A phenylalanine closes the chain of the target, the HTH-type transcriptional regulator Xre from Streptococcus. It lay at one edge of the site occupied by the starting design, a helical minibinder of 94 residues. All structures and binding effects described here were computed, not measured.

Target sequence: MSIFSDRLAELRKKRGLTQQQIADELNVNRVTYTNWEKGNREPSFEKLLLLAKYLETTTDDLLGRSVLSIDTVPLPITSFDFSQIENIPLEQYPNLKQAIVLEYMRHGTRSTQLLQEITKKYHLNKQQIKLLKEIIEDTKSAFVNEF

Starting binder: SMIEELKKELEFLKKILEKIKEIRDIVRDSHREYNEMVRKSGLSSGEVASLLRIIDRLFEPIKWVVFYHMTNARSLIFNAEMALKKEKEKEAAQ

Structure prediction before any mutation:
């Protein structure tokens, strides 16, 4: 029925627990718990937190929020910590390149100006500057190749 | 299901990206056409250089706007693909 009710039942069964066992742990009667799994009723916020703790998961997992993945708001350049540029996860690279494109679109920024501003703000060392320069040049190359 | 919803979102985003690519082609071809028109104009080399600079100034901002939206669409597609991969991994581990 609901994402919550399905996920709750799934997690209980995966842990080999009966409905009575969870009901006892949460100090609710079994009928109340069964109605949560059927989607007929919802737990209080207090009971939701206890369920997440007992089932060793998060409230986001139980409510299904963790599967909503589309980021409709572009990340600005300021959302990245360039003092850790060598540790930026590979999955963040499209967002980082998008942030660089946004800077070019909004400001007509020269690449030397962008490089200098970030270098100064984050006190980058020579290797970090080299990495940043490569990312900026890759972004500019992609622009040239697209047109 | 969550997997089915993510697949639908991904397909829609890919269609949007393809439309933005059509716009990219129009901008690229128009810029090229105006450059050729100036080069074939019979004007002096100094006048040609000046007009080409003006045409670049008119088209470059448009190109960056189109490129921005292409990279934005690509970022959304990447995020949806990663979410779909994670959901499939959750299902396979059951």
């Amino acid at each position: 029925m609901s994402i919550f009710s399905d996920r709750l039942a799934e997690l209980r069964k995966k842990r080999g627990l009966t409905q009575q066992q969870i009901a006892d742990e949460l100090n609710v009667n079994r009928v109340t718990y069964t109605n949560w799994e059927k989607g007929n009723r919802e737990p209080s916020f207090e009971k939701l937190l206890l369920l997440a703790k007992y089932l060793e998961t998060t409230t986001d997992d139980l409510l299904g929020r963790s599967v909503l993945s589309i980021d409709t708001v572009p990340l600005p350049i300021t959302s990245f910590d360039f003092s850790q540029i060598e540790n930026i996860p590979l999955e963040q690279y499209p967002n980082l390149k998008q942030a660089i494109v946004l800077e070019y679109m909004r400001h007509g920024t020269r690449s030397t100006q962008l490089l200098q501003e970030i270098t100064k703000k984050y006190h980058l060392n020579k290797q970090q500057i080299k990495l940043l320069k490569e990312i900026i040049e890759d972004t500019k190359s992609a622009f040239v190749n697209e047109f | 299901s969550m997997i089915e919803e993510l697949k639908k979102e991904l397909e829609f985003l890919k269609k949007i990206l393809e439309k933005i690519k059509e716009i990219r082609d129009i901008v690229r071809d128009s810029h090229r056409e105006y450059n050729e028109m100036v080069r074939k104009s019979g004007l002096s080399s100094g006048e040609v250089a000046s007009l080409l600079r003006i045409i670049d100034r008119l088209f470059e901002p448009i190109k960056w706007v189109v490129f921005y939206h292409m990279t934005n669409a690509r970022s959304l597609i990447f995020n949806a693909e990663m979410a779909l991969k994670k959901e499939k991994e959750k299902e396979a581990a059951q």

For the methionine 70 to asparagine variant, predicted affinity fell relative to the starting binder. In the binder's second helix, Met70 had rested against target Glu146. The shorter, polar asparagine may have lost that packing, but the variant could not be placed reliably.

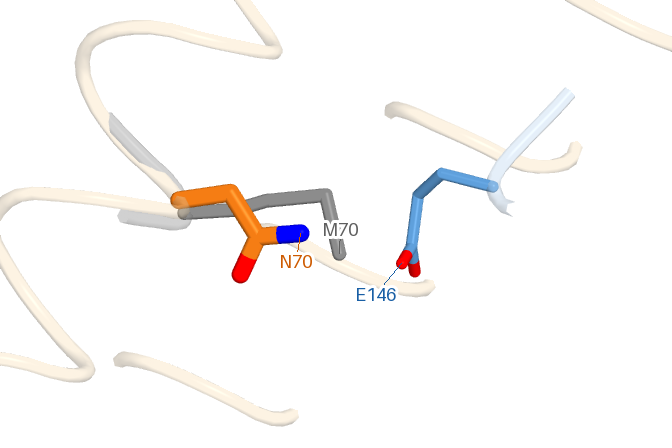
Methionine 70 to asparagine beside target Glu146, overlaid on the earlier pose, with the old side chain gray, the new one orange and the target blue. Each close-up shows one of several predicted models, with close polar atoms joined by dashes; the text goes by what most predictions agree on, which may be fewer bonds.

With arginine 24 to proline, lysine 63 to methionine, phenylalanine 67 to tyrosine and glutamate 87 to asparagine, the complex was expected to be far less stable. Binder Arg24 had formed a salt bridge with target Glu146, while binder Lys63 and Phe67 had met target Phe143 and Phe147. No dependable pose emerged. Proline may also have disturbed the first helix, though no mutation could be singled out.

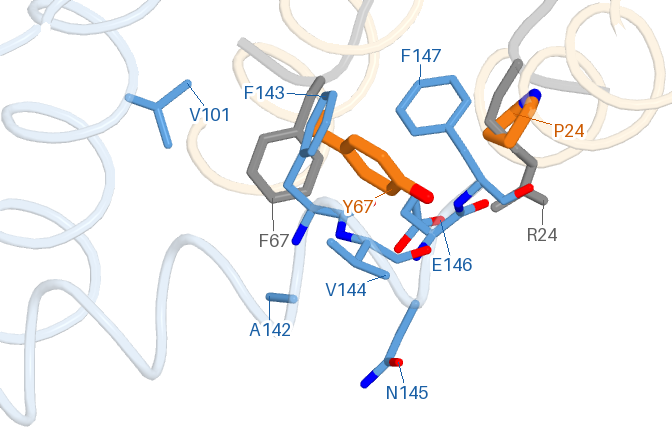
Phenylalanine 67 to tyrosine and arginine 24 to proline on the earlier pose, near target Phe143, Glu146 and Phe147.

The bottom line on phenylalanine 67 to glycine was much poorer predicted binding. The ring had nestled among target Val101, Ala142, Phe143, Glu146 and Phe147. Glycine probably emptied this largely hydrophobic patch and loosened the helix. Its placement was uncertain, and the starting design remained the running best.

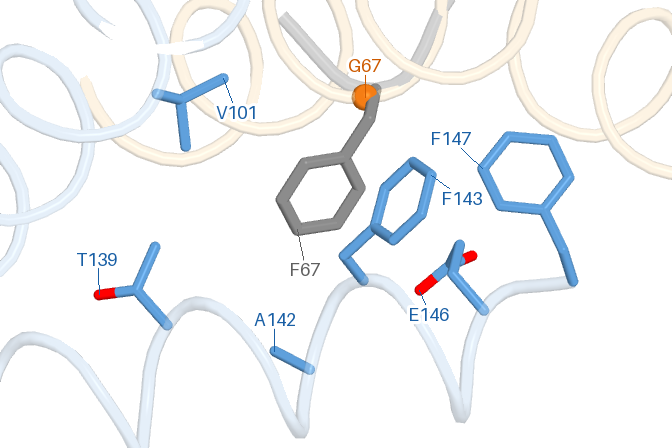
Phenylalanine 67 to glycine on the earlier pose, among target Val101, Ala142 and Phe143.

For serine 75 to asparagine, predicted affinity rose, and this variant became the running best. Binder Ser75 had hydrogen-bonded to target Asn95, whereas the asparagine lay against target Ser66 and Val67 in a shifted pose. Binder Phe78 also reached target Ser66, while binder Leu76 left target Ile70. The gain may have reflected this repositioning more than any single contact.

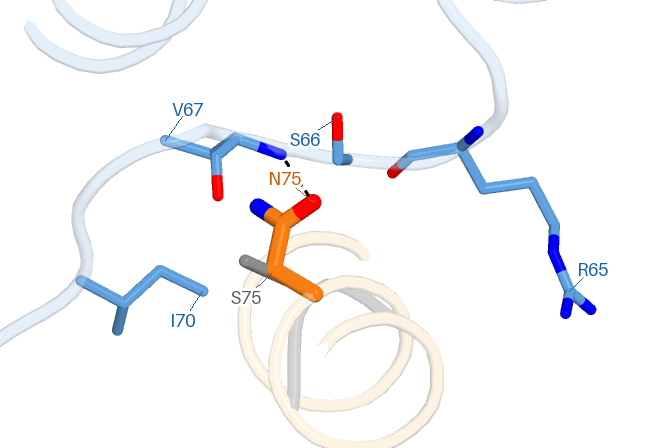
Serine 75 to asparagine in the new pose, near target Ser66 and Val67.

Once the binder acquired arginine 24 to asparagine, arginine 28 to lysine, arginine 32 to alanine and phenylalanine 78 to glutamine, the modelled complex was much less stable. The arginines had all touched target Phe147, Arg32 only faintly, and binder Phe78 had met target Ile3 and Ser66. No trustworthy pose was found, but neutral Asn24 could not have kept the salt bridge to target Glu146.

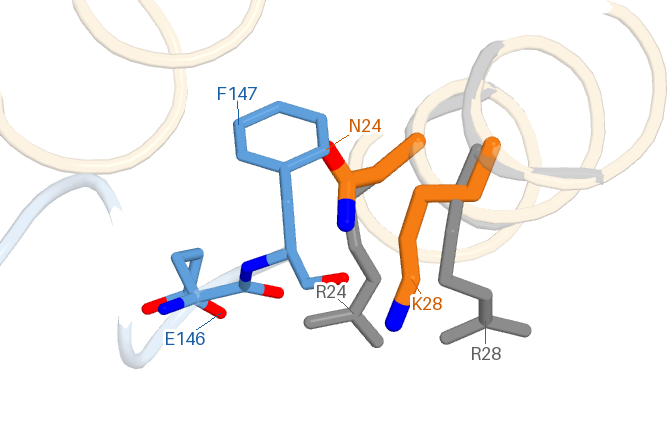
Arginine 24 to asparagine and arginine 28 to lysine on the earlier pose, beside target Glu146 and Phe147.

The verdict on arginine 24 to lysine, arginine 28 to tyrosine, lysine 63 to methionine and phenylalanine 78 to lysine was far poorer computed binding. The first three positions had surrounded target Phe147, and their new contacts could not be established. Keeping a positive charge at binder position 24 was not enough in this combination.

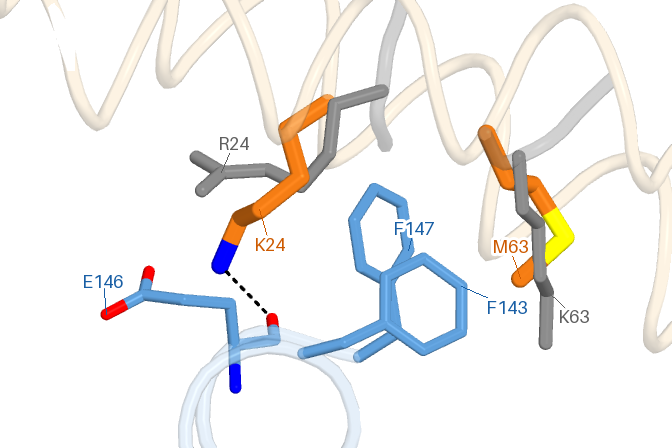
Arginine 24 to lysine and lysine 63 to methionine, with target Phe143, Glu146 and Phe147.

For valine 65 to asparagine, asparagine 72 to valine, asparagine 79 to tyrosine and lysine 90 to arginine, predicted affinity rose sharply, and all four were carried forward. Binder Asn79 had only grazed target Val67. In a newly shifted pose, the tyrosine lay against target Pro94 and Asn95 and hydrogen-bonded to Asn95 and the Glu91 backbone, a plausible fit for a ring tipped with a hydroxyl.

Binder position 72 traded a hydrogen bond to target Gln98 for packing against Gln98 and Val73, while binder Asn75 now bonded to target Gln98 and the Pro94 backbone. Binder position 65 stayed on target Met105, and position 90 made no lasting contact. The credit belonged to the set as a whole.

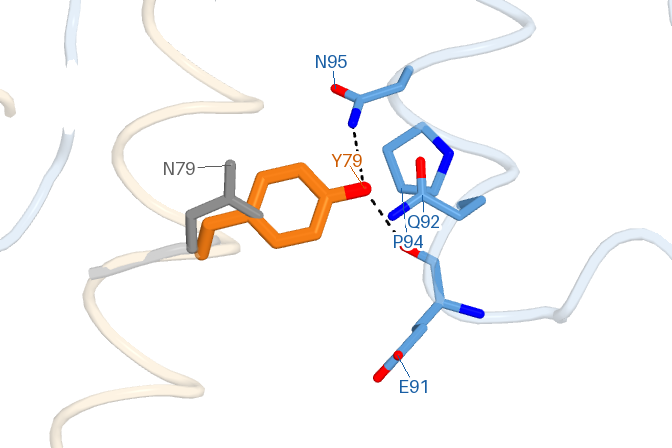
Asparagine 79 to tyrosine in the new pose, with target Glu91, Pro94 and Asn95.

With arginine 74 to valine, the complex was predicted to be far less stable. The binder's salt bridge from this position to target Glu146 gave way to packing against target Arg65. Binder Thr71 also lost target Gln98, and binder Phe78 and Tyr79 lost target Pro94, suggesting that the charge pair had held the helix in register.

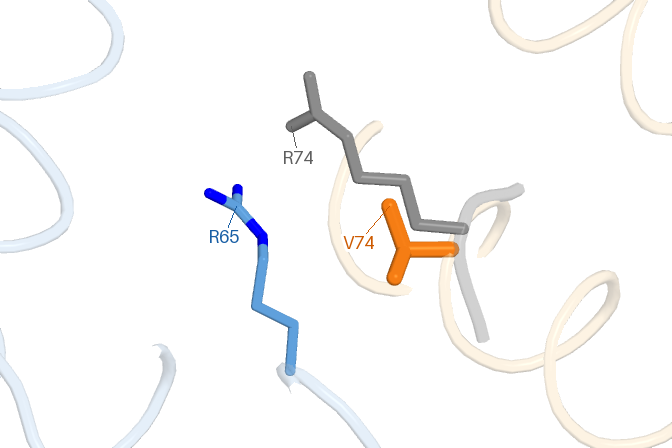
Arginine 74 to valine in the new pose, beside target Arg65.

Serine 1 to glycine, lysine 21 to glutamate, tyrosine 79 to asparagine and methionine 82 to leucine added up to much poorer predicted binding. Binder position 79 gave up target Glu91, Pro94 and Asn95 and merely brushed Val67 and Ile70, while position 82 lost target Glu91. Since binder positions 1 and 21 had little or no contact, losing the tyrosine was a likely, though unisolated, cause.

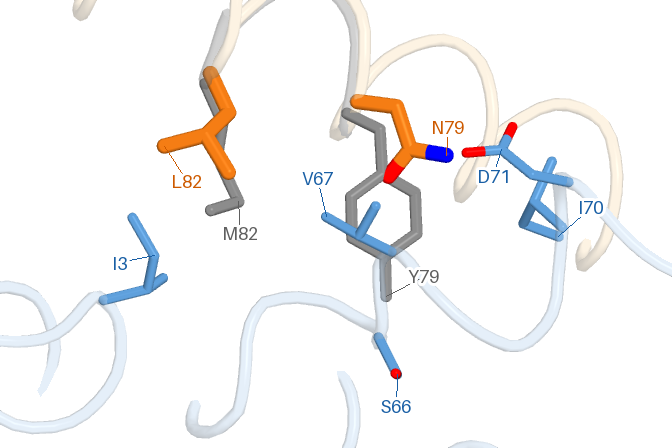
Tyrosine 79 to asparagine and methionine 82 to leucine in the new pose, near target Ser66, Val67 and Ile70.

For leucine 76 to lysine, computed affinity rose, giving a new running best. The leucine had by then returned to target Ile70. Lysine instead lay along target Ser69 and hydrogen-bonded with Ser69 and Thr72, its long, amine-tipped chain apparently suiting their oxygen atoms. On the binder's first helix, Glu9 gained bonds to the target backbone at Ser69 and Ile70, and Phe12 settled against target Ile70.

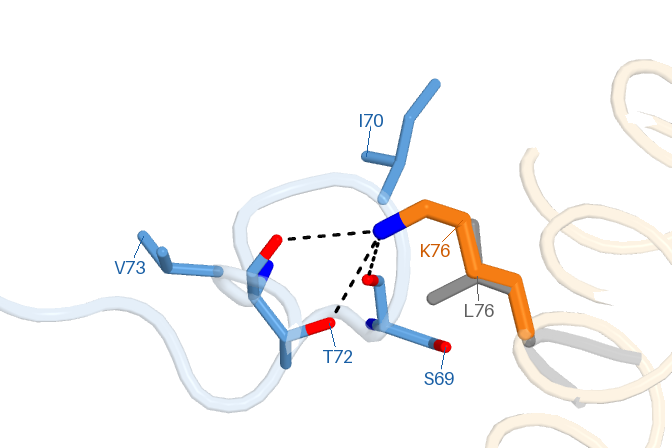
Leucine 76 to lysine, with target Ser69, Ile70 and Thr72.

After phenylalanine 12 to tyrosine, the modelled complex was about as stable as before, and the mutation was not kept. The ring lost target Ile70, but binder Glu9 added a hydrogen bond to target Ser69 and binder Glu60 met target Thr109, perhaps compensating.

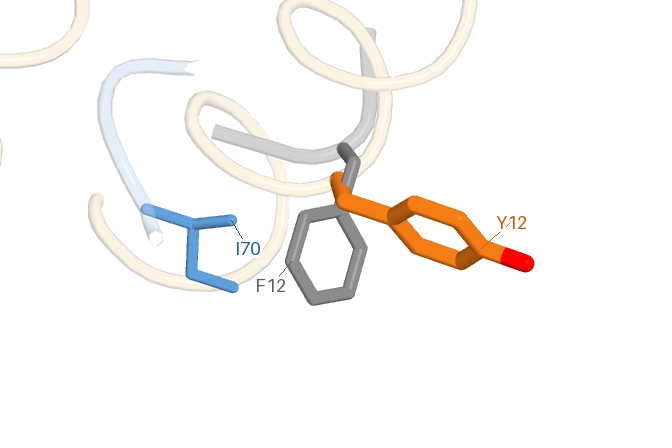
Phenylalanine 12 to tyrosine near target Ile70.

The bottom line on arginine 24 to tyrosine was far poorer expected binding. Arginine had packed against target Glu146 and Phe147, engaging both the charge and the backbone of Glu146. No reliable pose remained, and this lone mutation suggested that a neutral ring could not replace those polar interactions.

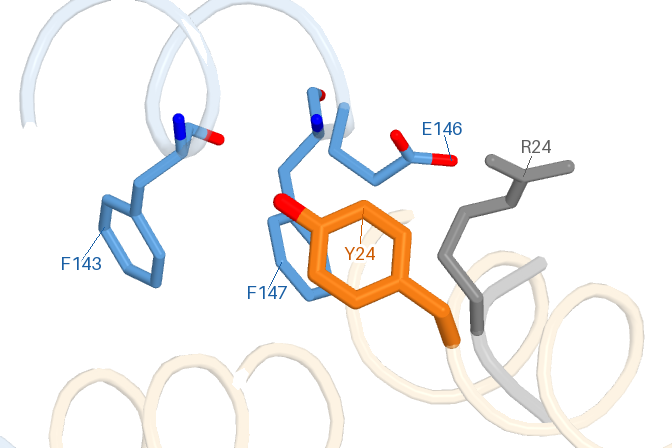
Arginine 24 to tyrosine on the earlier pose, with target Phe143, Glu146 and Phe147.

For phenylalanine 67 to valine, tyrosine 68 to leucine, lysine 76 to asparagine and tyrosine 79 to serine, predicted affinity fell steeply. Binder Tyr68 had covered target Val101, Leu102 and Met105, next to the patch filled by binder Phe67. Shrinking all four side chains probably cost both packing and hydrogen bonds, although the resulting arrangement was unresolved.

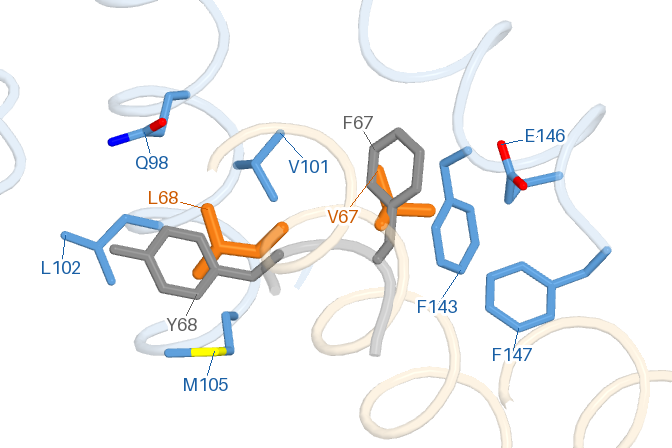
Phenylalanine 67 to valine and tyrosine 68 to leucine on the earlier pose, near target Val101, Leu102, Met105 and Phe143.

Given arginine 28 to alanine, lysine 63 to glutamate, phenylalanine 67 to asparagine and lysine 86 to valine, the complex was expected to be much less stable. Binder Lys86 had no regular partner, but the others had packed around target Phe143 or Phe147. With no clear pose, lost nonpolar cover for those rings was only a likely explanation.

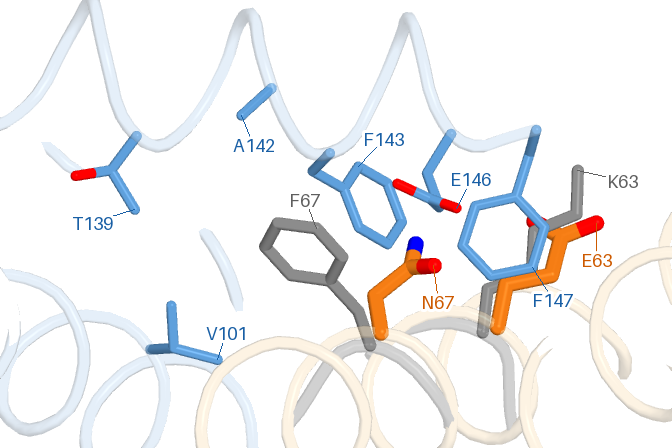
Phenylalanine 67 to asparagine and lysine 63 to glutamate on the earlier pose, near target Val101, Phe143 and Phe147.

The verdict on valine 72 to alanine was poorer predicted binding. Valine had pressed against target Gln98, which alanine scarcely reached. Binder Tyr68 picked up contact with that glutamine, but apparently did not make up for the missing bulk.

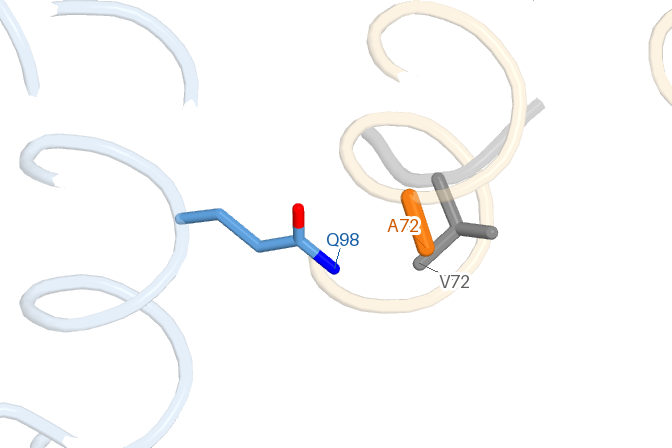
Valine 72 to alanine beside target Gln98.

For asparagine 65 to threonine, predicted affinity stayed about level, so asparagine remained. Both rested on target Met105, as valine had originally, suggesting a tolerant position.

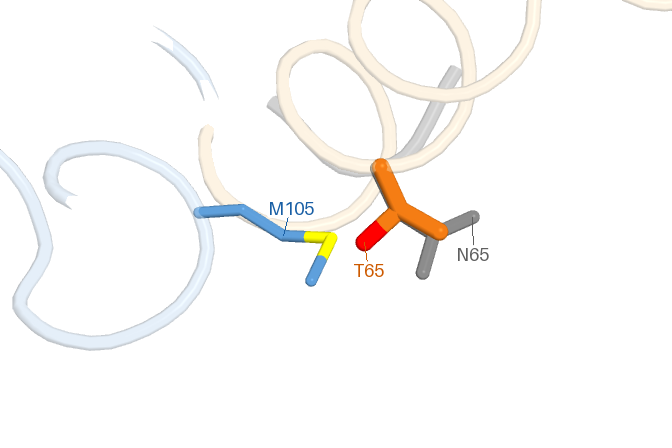
Asparagine 65 to threonine beside target Met105.

The best design overall carried valine 65 to asparagine, asparagine 72 to valine, serine 75 to asparagine, leucine 76 to lysine, asparagine 79 to tyrosine and lysine 90 to arginine. It was predicted to bind far better than the start, through a confidently modelled interface.

Final binder: SMIEELKKELEFLKKILEKIKEIRDIVRDSHREYNEMVRKSGLSSGEVASLLRIIDRLFEPIKWNVFYHMTVARNKIFYAEMALKKEKEREAAQ

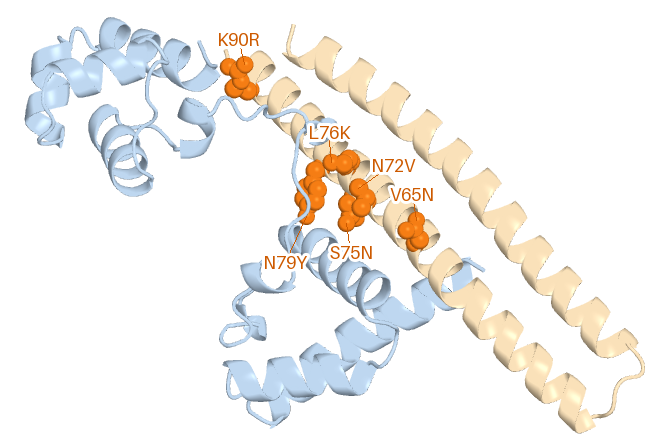
The final complex, with the target pale blue, the binder pale orange and the mutated side chains as orange spheres.

The predictions favored an aromatic center, with binder Trp64, Phe67 and Tyr68 covering the target surface around Val101, Met105 and Phe143, although only Phe67 was mutated alone. At the target's chain end, they favored binder arginines at 24 and 74 to pair with Glu146, and methionine at 70 to pack against it. Farther along the binder, they preferred valine at 72 and asparagine at 75 against target Gln98, lysine at 76 for target Ser69 and Thr72, and, on evidence from combined mutations, tyrosine at 79 over target Pro94 and Asn95. Binder positions 12 and 65 tolerated the modest swaps tried. The predictions argued against shrinking the binder's Phe67 or Val72, or giving up either salt bridge to target Glu146.